The target was an archaeal protein annotated as containing the C-terminal domain of the cell division protein FtsZ. The site in question was a surface formed mainly by a helix, a neighboring strand and nearby loops.

Target sequence: MAKKVKDKEPVFIRKIKNKAVRDKVMNTIKFPRLVSLDSSDMKYILGKAKSTSIVSIKASPEKIVKILGQKLKKRGEVKGAILLLEGGTSMRLEELSYITGSVCKRLGPETNVIWGAGINGSMGKEISVDMILAG

Starting antibody Fv: VH: QVQLQQSGAELVKPGASVKLSCKASGYIFSNSYMHWVKQRPGQGLEWIGEILAGLGSTNYNQIFEGKATLTVDKSSTTAYLQLSSLTSEDSAVYYCARFLRSIGGMYYWGQGTSVTVSS VL: DIVMTQSPSSLTVTAGEKVTMTCKSSQSLPDDDDGLYPLTWYQQIPGQPPKLLIYWGSNRASGVPDRFTGSGSGTDFTLTISSVQAEDLAVYYCQNYDFGTYTFGVGTKLELK

The predicted pose of the binder on its target:
């Protein structure tokens, strides 16, 4: 049984200026996932971030990797990343590992990357990814 | 600092089982694969298998299926290798290693646990 | 199942000499358009755990001296030590990880005269 998030929003979340990022982080903490991230995991990546951004894609794994790769080629310094993946009941660990591994490879050994994954039974074969970048 | 601290040397009899531990610290355990590698005296490295700590999902080298069982305890951030039906061929040093996907390799290694199977 | 074949099995050289050892995979290793092959080199001093030297075919790990160079593509990969030092005496292993298994070569032992 997943633990309920506390009533108040953690301080590091309130300091996130990007509303889409702030909302996504809170939703992720509140709801259990197949591979879950909690508040301390999120703080590990976001707690000292000077800026944040989010990229959202719903596509096949191969297309996701291509699009995320393009987004990552010309970015500034990325100190941390969070990948939030969601798919239907047909989603496999190999697909999650493929997507997350590709991002880890492109960001290099100095960037902390964490990820969570959930099942959405209403989804087909595509996978949804939210990539939060911390600078 | 990432650290992998393995359990101490084992002297065991043929036919018994042994369970080796690898205590991990300094990183998000649940998001990482832990690998186990066997090395017999004077021999090369043999990959045993991997486990995704967050789910307990395993992938084994085929030659270790039925011999090795990988598990984790997420609350203590400890990975385990259980070896069953021990023979002299199981006498080896067993390493745990954290695979970093950003590097595509086993960057952090435990110190190794020596297992000696003798009658 | 992929096989990683290392040659030679051992090398004996004089300090300061250039050393080249090879690792061949039974299947072509894919690069992902960046020339980053899933091929890793490790150094193991007897009695110690392996130490990662080269990743993605040619990238040196932190703290690895410039005399170590990884190169190659497809099925053929090499590790070169431009001027062997006494501390380089070890067994060197290659490894591939991209085919659902994690396969080590049998190793190349480096010795000094």
């Amino acid at each position: 049984m997943a633990k309920k998030v506390k009533d108040k929003e953690p301080v590091f979340i309130r300091k996130i200026k990007n509303k889409a990022v702030r909302d996504k982080v809170m939703n992720t903490i509140k709801f259990p996932r197949l591979v879950s991230l909690d508040s301390s995991d999120m703080k590990y990546i976001l707690g000292k971030a000077k800026s944040t951004s989010i990229v959202s894609i719903k596509a096949s794994p191969e297309k996701i990797v291509k699009i995320l790769g393009q987004k990552l080629k010309k970015r500034g310094e990325v100190k941390g990343a969070i990948l939030l993946l969601e798919g239907g009941t047909s989603m496999r660990l190999e697909e999650l590992s493929y997507i997350t591994g590709s991002v880890c490879k492109r960001l290099g050994p100095e960037t902390n990357v964490i990820w969570g994954a959930g099942i959405n039974g209403s989804m087909g074969k595509e996978i949804s990814v939210d990539m939060i970048l911390a600078g | 600092q990432v650290q992998l601290q393995q359990s101490g040397a084992e002297l065991v009899k043929p036919g018994a089982s042994v369970k080796l531990s690898c205590k991990a610290s300094g990183y998000i355990f649940s998001n990482s694969y832990m690998h186990w590698v066997k090395q017999r005296p004077g021999q090369g490295l043999e990959w045993i298998g991997e486990i995704l700590a967050g789910l307990g999902s395993t992938n084994y080298n085929q030659i270790f299926e039925g011999k090795a069982t990988l598990t984790v305890d997420k609350s203590s951030t400890t990975a385990y290798l259980q070896l069953s039906s021990l023979t002299s061929e199981d006498s080896a040093v067993y390493y745990c290693a954290r695979f970093l996907r950003s590097i595509g390799g086993m960057y952090y290694w435990g110190q190794g646990t020596s297992v000696t199977v003798s009658s | 199942d992929i096989v990683m074949t290392q040659s030679p099995s051992s090398l004996t050289v004089t300090a300061g000499e250039k050393v080249t050892m090879t690792c061949k995979s039974s299947q072509s290793l894919p690069d992902d358009d960046d020339g980053l092959y899933p091929l890793t080199w490790y150094q193991q001093i007897p009695g110690q755990p392996p130490k990662l030297l080269i990743y993605w075919g040619s990238n040196r790990a932190s703290g690895v001296p410039d005399r170590f160079t990884g190169s190659g593509s497809g099925t053929d990969f090499t590790l070169t030590i431009s001027s062997v030092q006494a501390e380089d005496l070890a067994v060197y292993y290659c490894q591939n990880y991209d085919f659902g298994t994690y396969t080590f070569g049998v190793g190349t032992k480096l010795e000094l005269k």

All structures and effects on binding described here were computed, and none was measured. Numbering is sequential along each chain, with no antibody scheme applied. Antibody residues carry VH or VL, and unprefixed residues are the target's. Each mutant was built on and compared with the best design so far, called the template. Initially this was the starting Fv, which could not be placed reliably on the target.

The first mutant combined VH L55P + VH S57L + VL Y55S, two substitutions in CDR-H2 and one in the framework. None of the old residues had assignable contacts. The combination was computed to be unfavorable. Its position on the target remained uncertain, leaving no structural explanation.

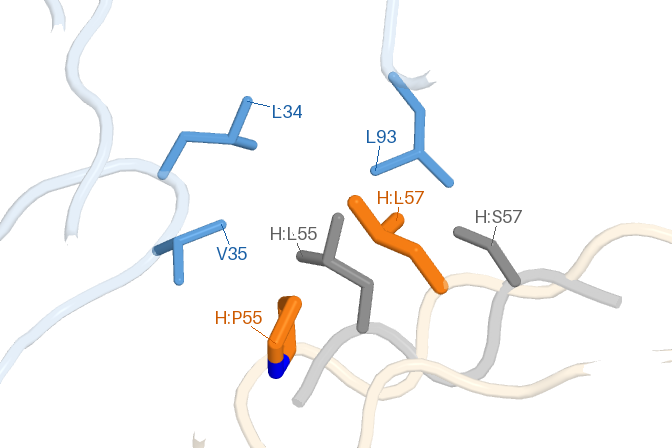
VH L55P and VH S57L near L34, V35 and L93, with old side chains gray, new ones orange and target residues blue. Dashes in these pictures mark polar contacts in a single prediction; the description keeps to bonds found in a majority of the models.

VL D32K reversed a charge in CDR-L1, where the aspartate had no established partner. The mutant scored below the template. It had no dependable binding mode either, so contacts could not account for the drop.

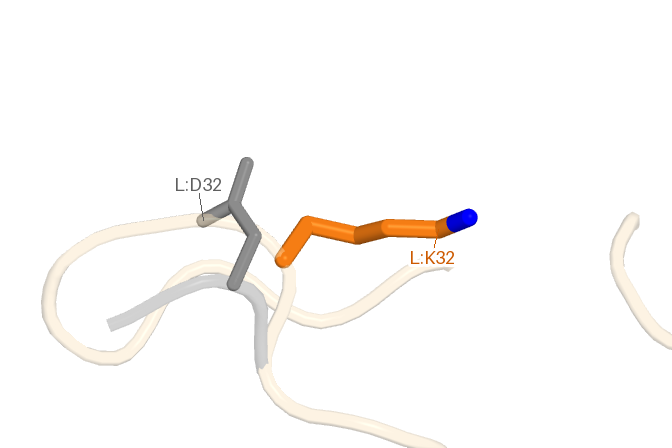
VL D32K, with the old binder laid onto the new pose and no target residue close enough to draw.

VL T101S removed a methyl group from a CDR-L3 residue whose contacts were likewise unknown. Predicted binding was essentially unchanged. The placement stayed unresolved, and the starting Fv remained the template.

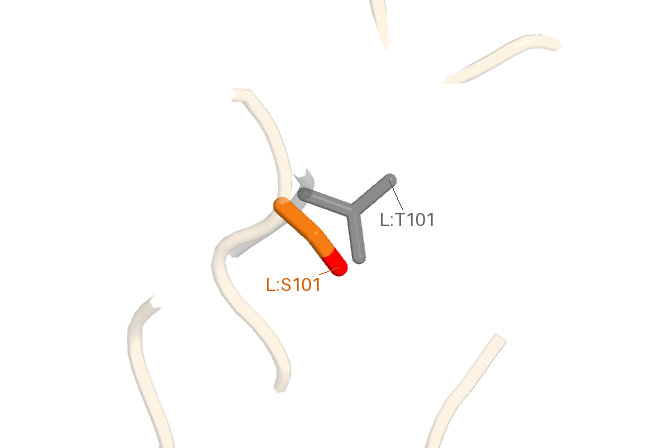
VL T101S, with no target residue near enough to show.

VH S30D + VH R101W changed CDR-H1 and CDR-H3 together, again with no known contacts for the old residues. The pair was predicted to stabilize the complex and became the template. A defined pose emerged, with VH W101 resting on G101 and VH D30 grazing V35. A glycine leaves an open patch on a helix that a flat indole can plausibly cover, although this mutant could not separate the two contributions.

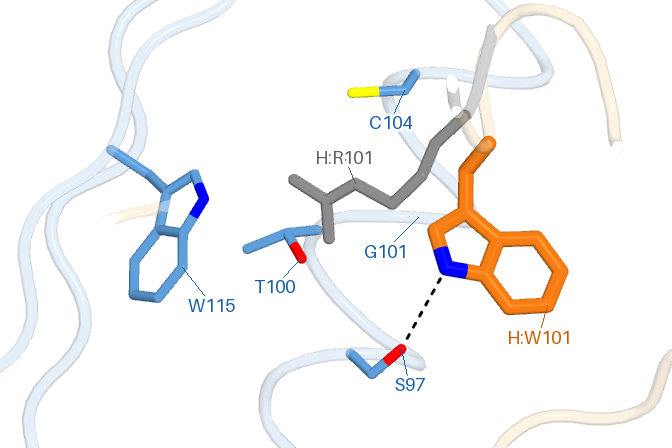
VH R101W among S97, T100, G101, C104 and W115.

VH S102G removed a CDR-H3 side chain that had packed against C104. The modelled interface improved, and the glycine was carried forward. It made only glancing contacts with C104, K105, G108 and P109. Having no side chain may have let the loop settle against the end of the helix, or adopt a backbone shape less accessible to serine.

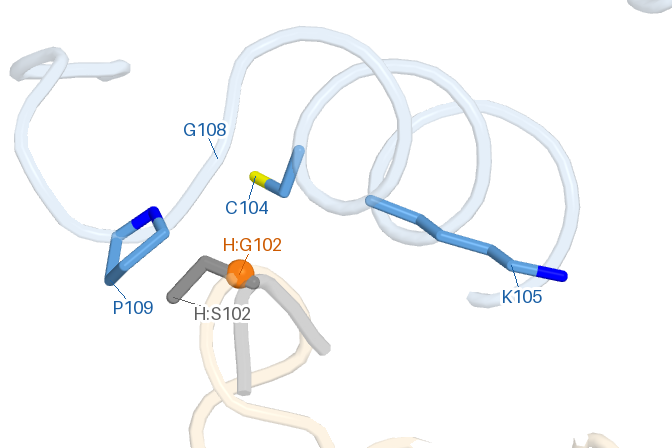
VH S102G beside C104, K105, G108 and P109.

VL N59K put a positive charge in CDR-L2, at a residue with no consistent target contact. This was a far poorer predicted binder, and the model no longer settled on a pose. No lost direct contact explained it. Repulsion from this lysine-rich target or a disturbed loop were possibilities only.

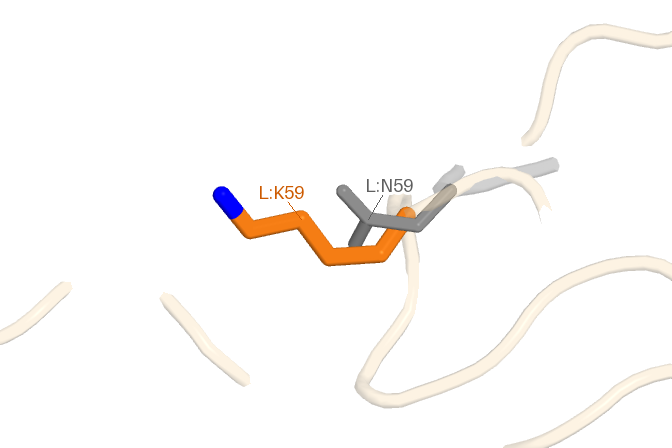
VL N59K, with no target residue within drawing range.

Next came VH L52F + VH T58I + VL D34N. In CDR-H2, VH L52 had packed against L93 and W115 while VH T58 brushed L93, and in CDR-L1, VL D34 had formed a salt bridge with K105. The set was predicted to destabilize the complex severely. No reliable pose survived. Neutralizing a lysine's partner and enlarging a packed leucine were both plausible costs, but neither was isolated.

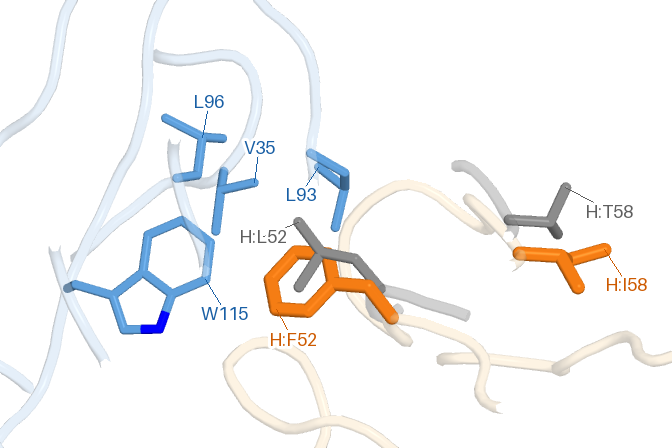
VH L52F and VH T58I with V35, L93, L96 and W115.

VH L52F + VL L36N again replaced the leucine on L93 and W115, along with a CDR-L1 leucine that packed against K105 and hydrogen bonded to it through the backbone. The modelled interface deteriorated. VH F52 kept both partners and added V35, but VL N36 scarcely reached K105. VL D34 switched its salt bridge from K105 to R106, VL D32 came to rest on K105, VH Y33 traded packing on S97 for a hydrogen bond, and VH S57 lost L93. The weakened hold on K105 may have outweighed any extra aromatic contact.

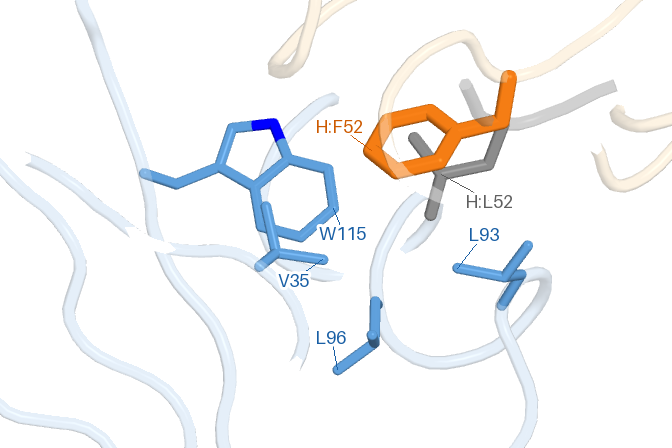
VH L52F against V35, L93, L96 and W115.

VH I28Q + VH G54T + VH S57L altered CDR-H1 and CDR-H2. VH I28 had lain against D41 and I114, VH G54 had just reached L34 and V35, and VH S57 had packed on L93. This mutant scored far above the template and replaced it. VH Q28 hydrogen bonded to D41, VH T54 packed against V35 and A117, and VH L57 sat on L93. Around them, VH D30 gained packing on S36, VH Y33 gained a hydrogen bond to T100, VH L55 shifted from L34 to A117, and VH I103 eased off P109. Each substitution arguably matched its surroundings better: an amide for a carboxylate, a small side chain for an unfilled space, and a leucine for a leucine. Their individual shares could not be read from this mutant.

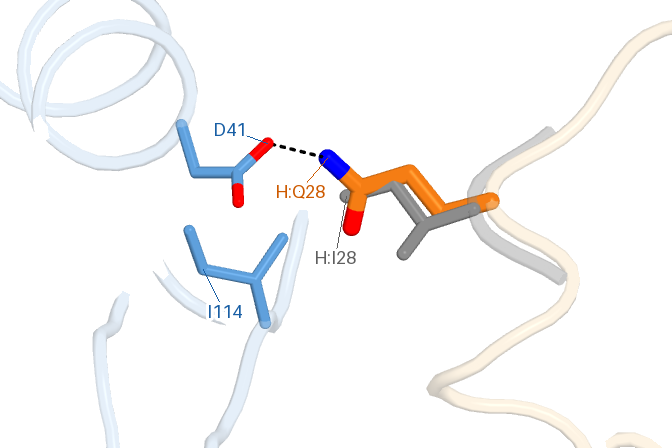
VH I28Q next to D41 and I114.

In VH L55F + VL D31S + VL G100L, the VH leucine had packed against A117 and I119. VL D31 had only skimmed K105, as VL G100 in CDR-L3 had E94. The trio was computed to be strongly unfavorable, and the pose became uncertain. Added bulk at two interface positions and less negative charge near K105 could each have contributed.

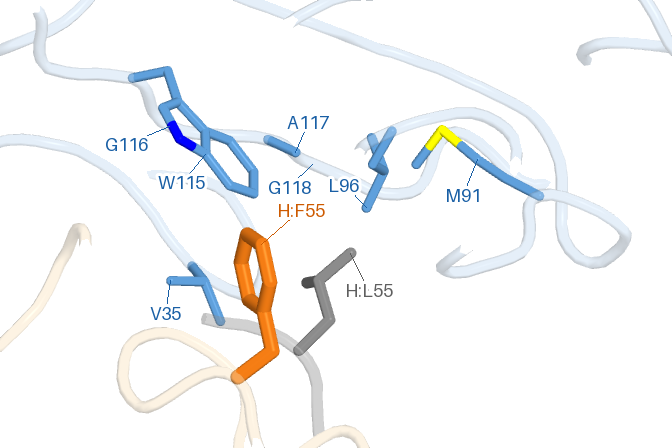
VH L55F near V35, M91, L96 and W115 through G118.

VH Q28Y + VH L55F + VL L36R replaced the hydrogen bond donor to D41, the leucine on A117 and I119, and the leucine holding K105. Predicted binding fell far below the template's, although a pose persisted. VH Y28 still bonded to D41 and also packed against it and L37. VL R36 kept the K105 contacts and added a hydrogen bond to that residue's backbone, while VH F55 exchanged I119 for V35. The contacts did not clearly explain so large a loss, but a poorly fitting ring or an arginine beside a lysine might have been responsible.

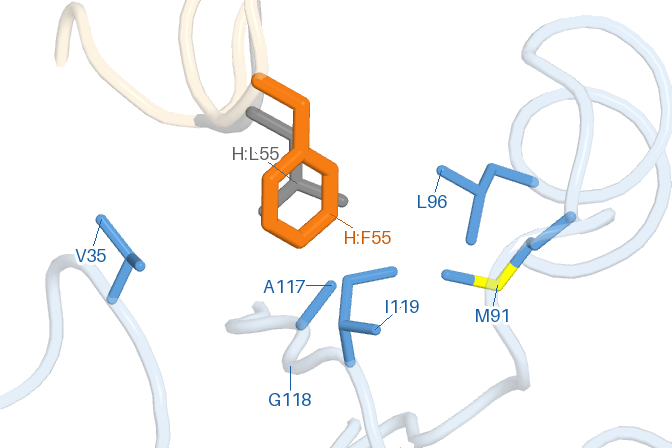
VH L55F with V35, M91, L96, A117, G118 and I119.

VH W101R restored the original arginine in place of a tryptophan that now hydrogen bonded to S97 as well as covering G101. The reversion was predicted to destabilize the complex greatly, and the antibody lost its defined placement. This isolated the tryptophan's importance. Arginine can donate hydrogen bonds too, so the broad, rigid, uncharged ring was probably what suited this stretch of helix.

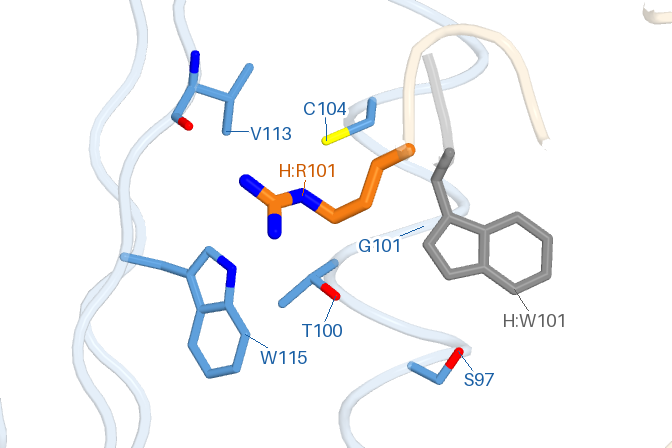
VH W101R laid onto the earlier design's pose, with S97, T100, G101, C104, V113 and W115.

VL L36M exchanged the leucine that packed against K105 and bonded to it through the backbone. The mutant scored level with the template and was not carried forward. Methionine preserved both interactions, suggesting that either nonpolar side chain could lie along the lysine's aliphatic stem.

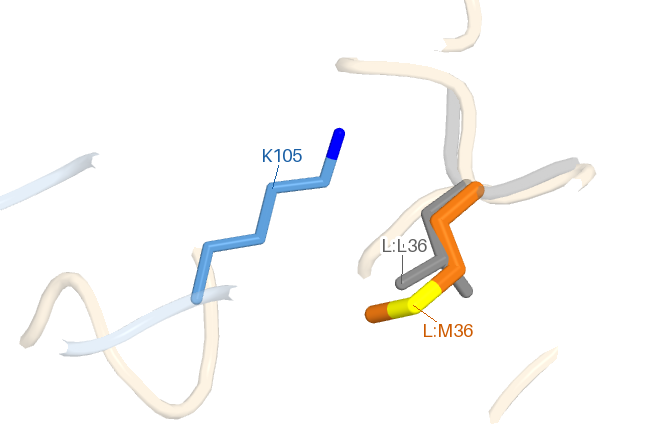
VL L36M alongside K105.

VH L55G + VH G102L removed the side chain on A117 and I119 and added one where glycine had lightly touched C104, K105, G108 and P109. The result was a much poorer predicted binder. VH G55 retained only a faint contact with L34, and VH D30 lost its packing on S36. VH L102 packed against C104 and P109, and VH W101 also reached C104, but these gains did not compensate. Lost hydrophobic cover on the strand, crowding at the helix end, or both may have been the cause.

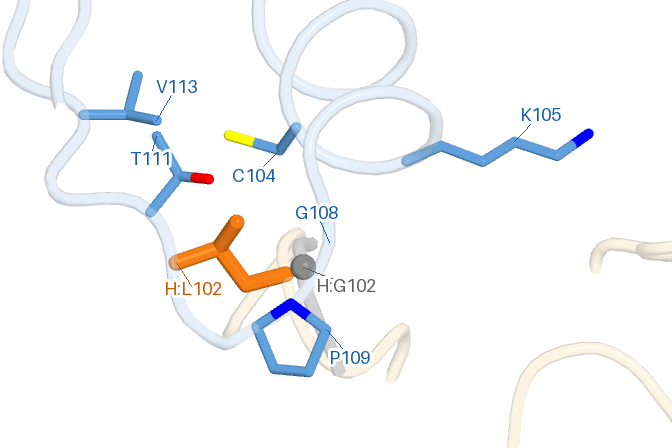
VH G102L among C104, K105, G108, P109, T111 and V113.

VH I103D introduced a charge in CDR-H3, where isoleucine had marginal contact with P109. It was computed to be unfavorable. The aspartate stayed just as peripheral, but VH W101 lost its hydrogen bond to S97 and merely packed there, while VH Q28 gained one to the S36 backbone. The cost may have been indirect, through a shift in the loop carrying the tryptophan.

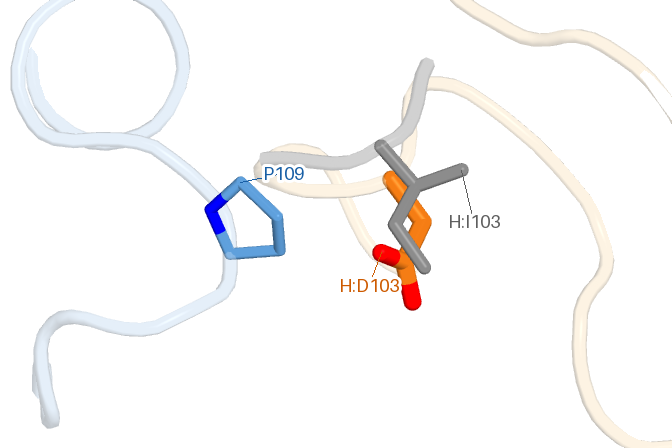
VH I103D near P109.

VH L57S returned the leucine packed against L93 to serine. The modelled interface deteriorated sharply. Serine still contacted L93, so the likely difference was how much nonpolar surface was buried. This reversion showed that VH L57 mattered in this template, even though it had not rescued the first mutant.

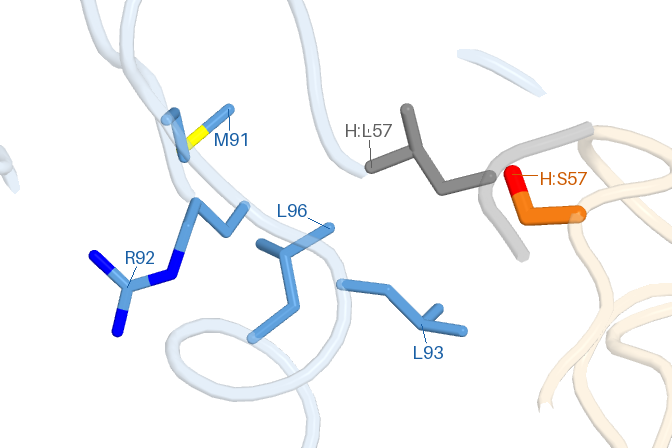
VH L57S beside M91, R92, L93 and L96.

VH T54G + VH L57S + VH W101V replaced the residues on V35 and A117, on L93, and on S97 and G101, respectively. The mutant scored far below the template and could not be placed with confidence. All three substitutions removed bulk, and valine also lacked the indole's hydrogen bond donor. The serine alone had already been costly, so the other two effects remained unresolved.

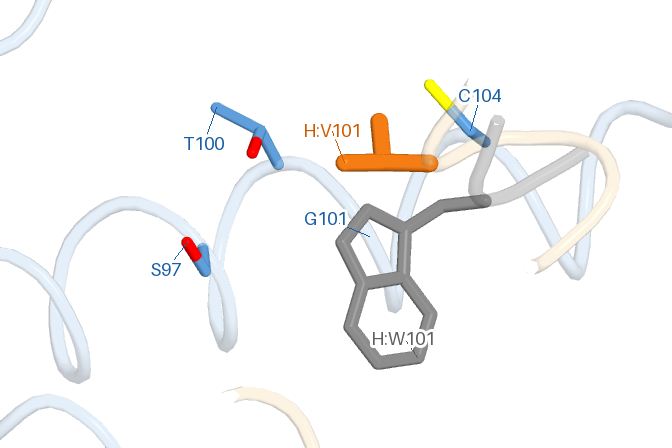
VH W101V facing S97, T100, G101 and C104.

The best design overall was therefore the template carrying VH I28Q + VH S30D + VH G54T + VH S57L + VH R101W + VH S102G, with VL unchanged. It was a far better predicted binder than the starting Fv and had a confidently modelled interface.

Final Fv: VH: QVQLQQSGAELVKPGASVKLSCKASGYQFDNSYMHWVKQRPGQGLEWIGEILATLGLTNYNQIFEGKATLTVDKSSTTAYLQLSSLTSEDSAVYYCARFLWGIGGMYYWGQGTSVTVSS VL: DIVMTQSPSSLTVTAGEKVTMTCKSSQSLPDDDDGLYPLTWYQQIPGQPPKLLIYWGSNRASGVPDRFTGSGSGTDFTLTISSVQAEDLAVYYCQNYDFGTYTFGVGTKLELK

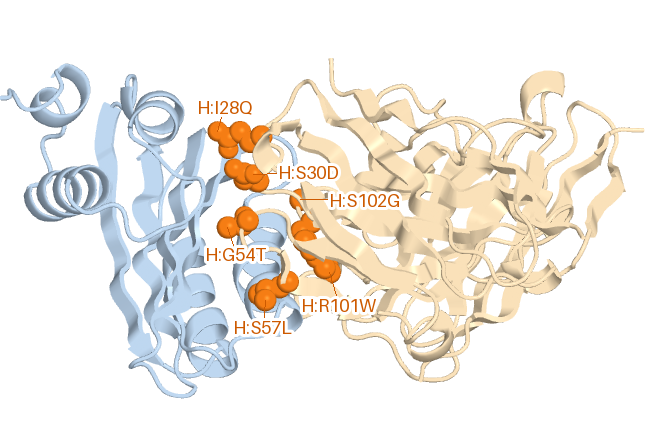
The final complex, with the target pale blue, the binder pale orange and side chains that differ from the start as orange spheres.

The predictions favored a hydrophobic center with matched polar edges. The best-supported choices, each tested alone, were tryptophan at VH 101 over G101 and bonded to S97, leucine at VH 57 against L93, and glycine at VH 102 by the helix end. VH Y33 and VH L52 covered L93 and W115, with the tyrosine also bonding to T100. VH N31 bonded to the W115 backbone, and VL F99 lay on Y98 and G101.

With less direct support, the predictions favored modest packing side chains, VH T54 and VH L55, on V35, A117 and I119, and a hydrogen bond donor, VH Q28, toward D41. K105 was best met by the salt bridges of VL D32 and VL D34, plus nonpolar contact from VL W56 and leucine or methionine at VL 36.

The predictions argued against arginine at VH 101, serine at VH 57, aspartate at VH 103 and lysine at VL 32 or VL 59. Phenylalanine at VH 52 or VH 55 and removal of the acids near K105 also looked worth avoiding, though those were tested only in combinations.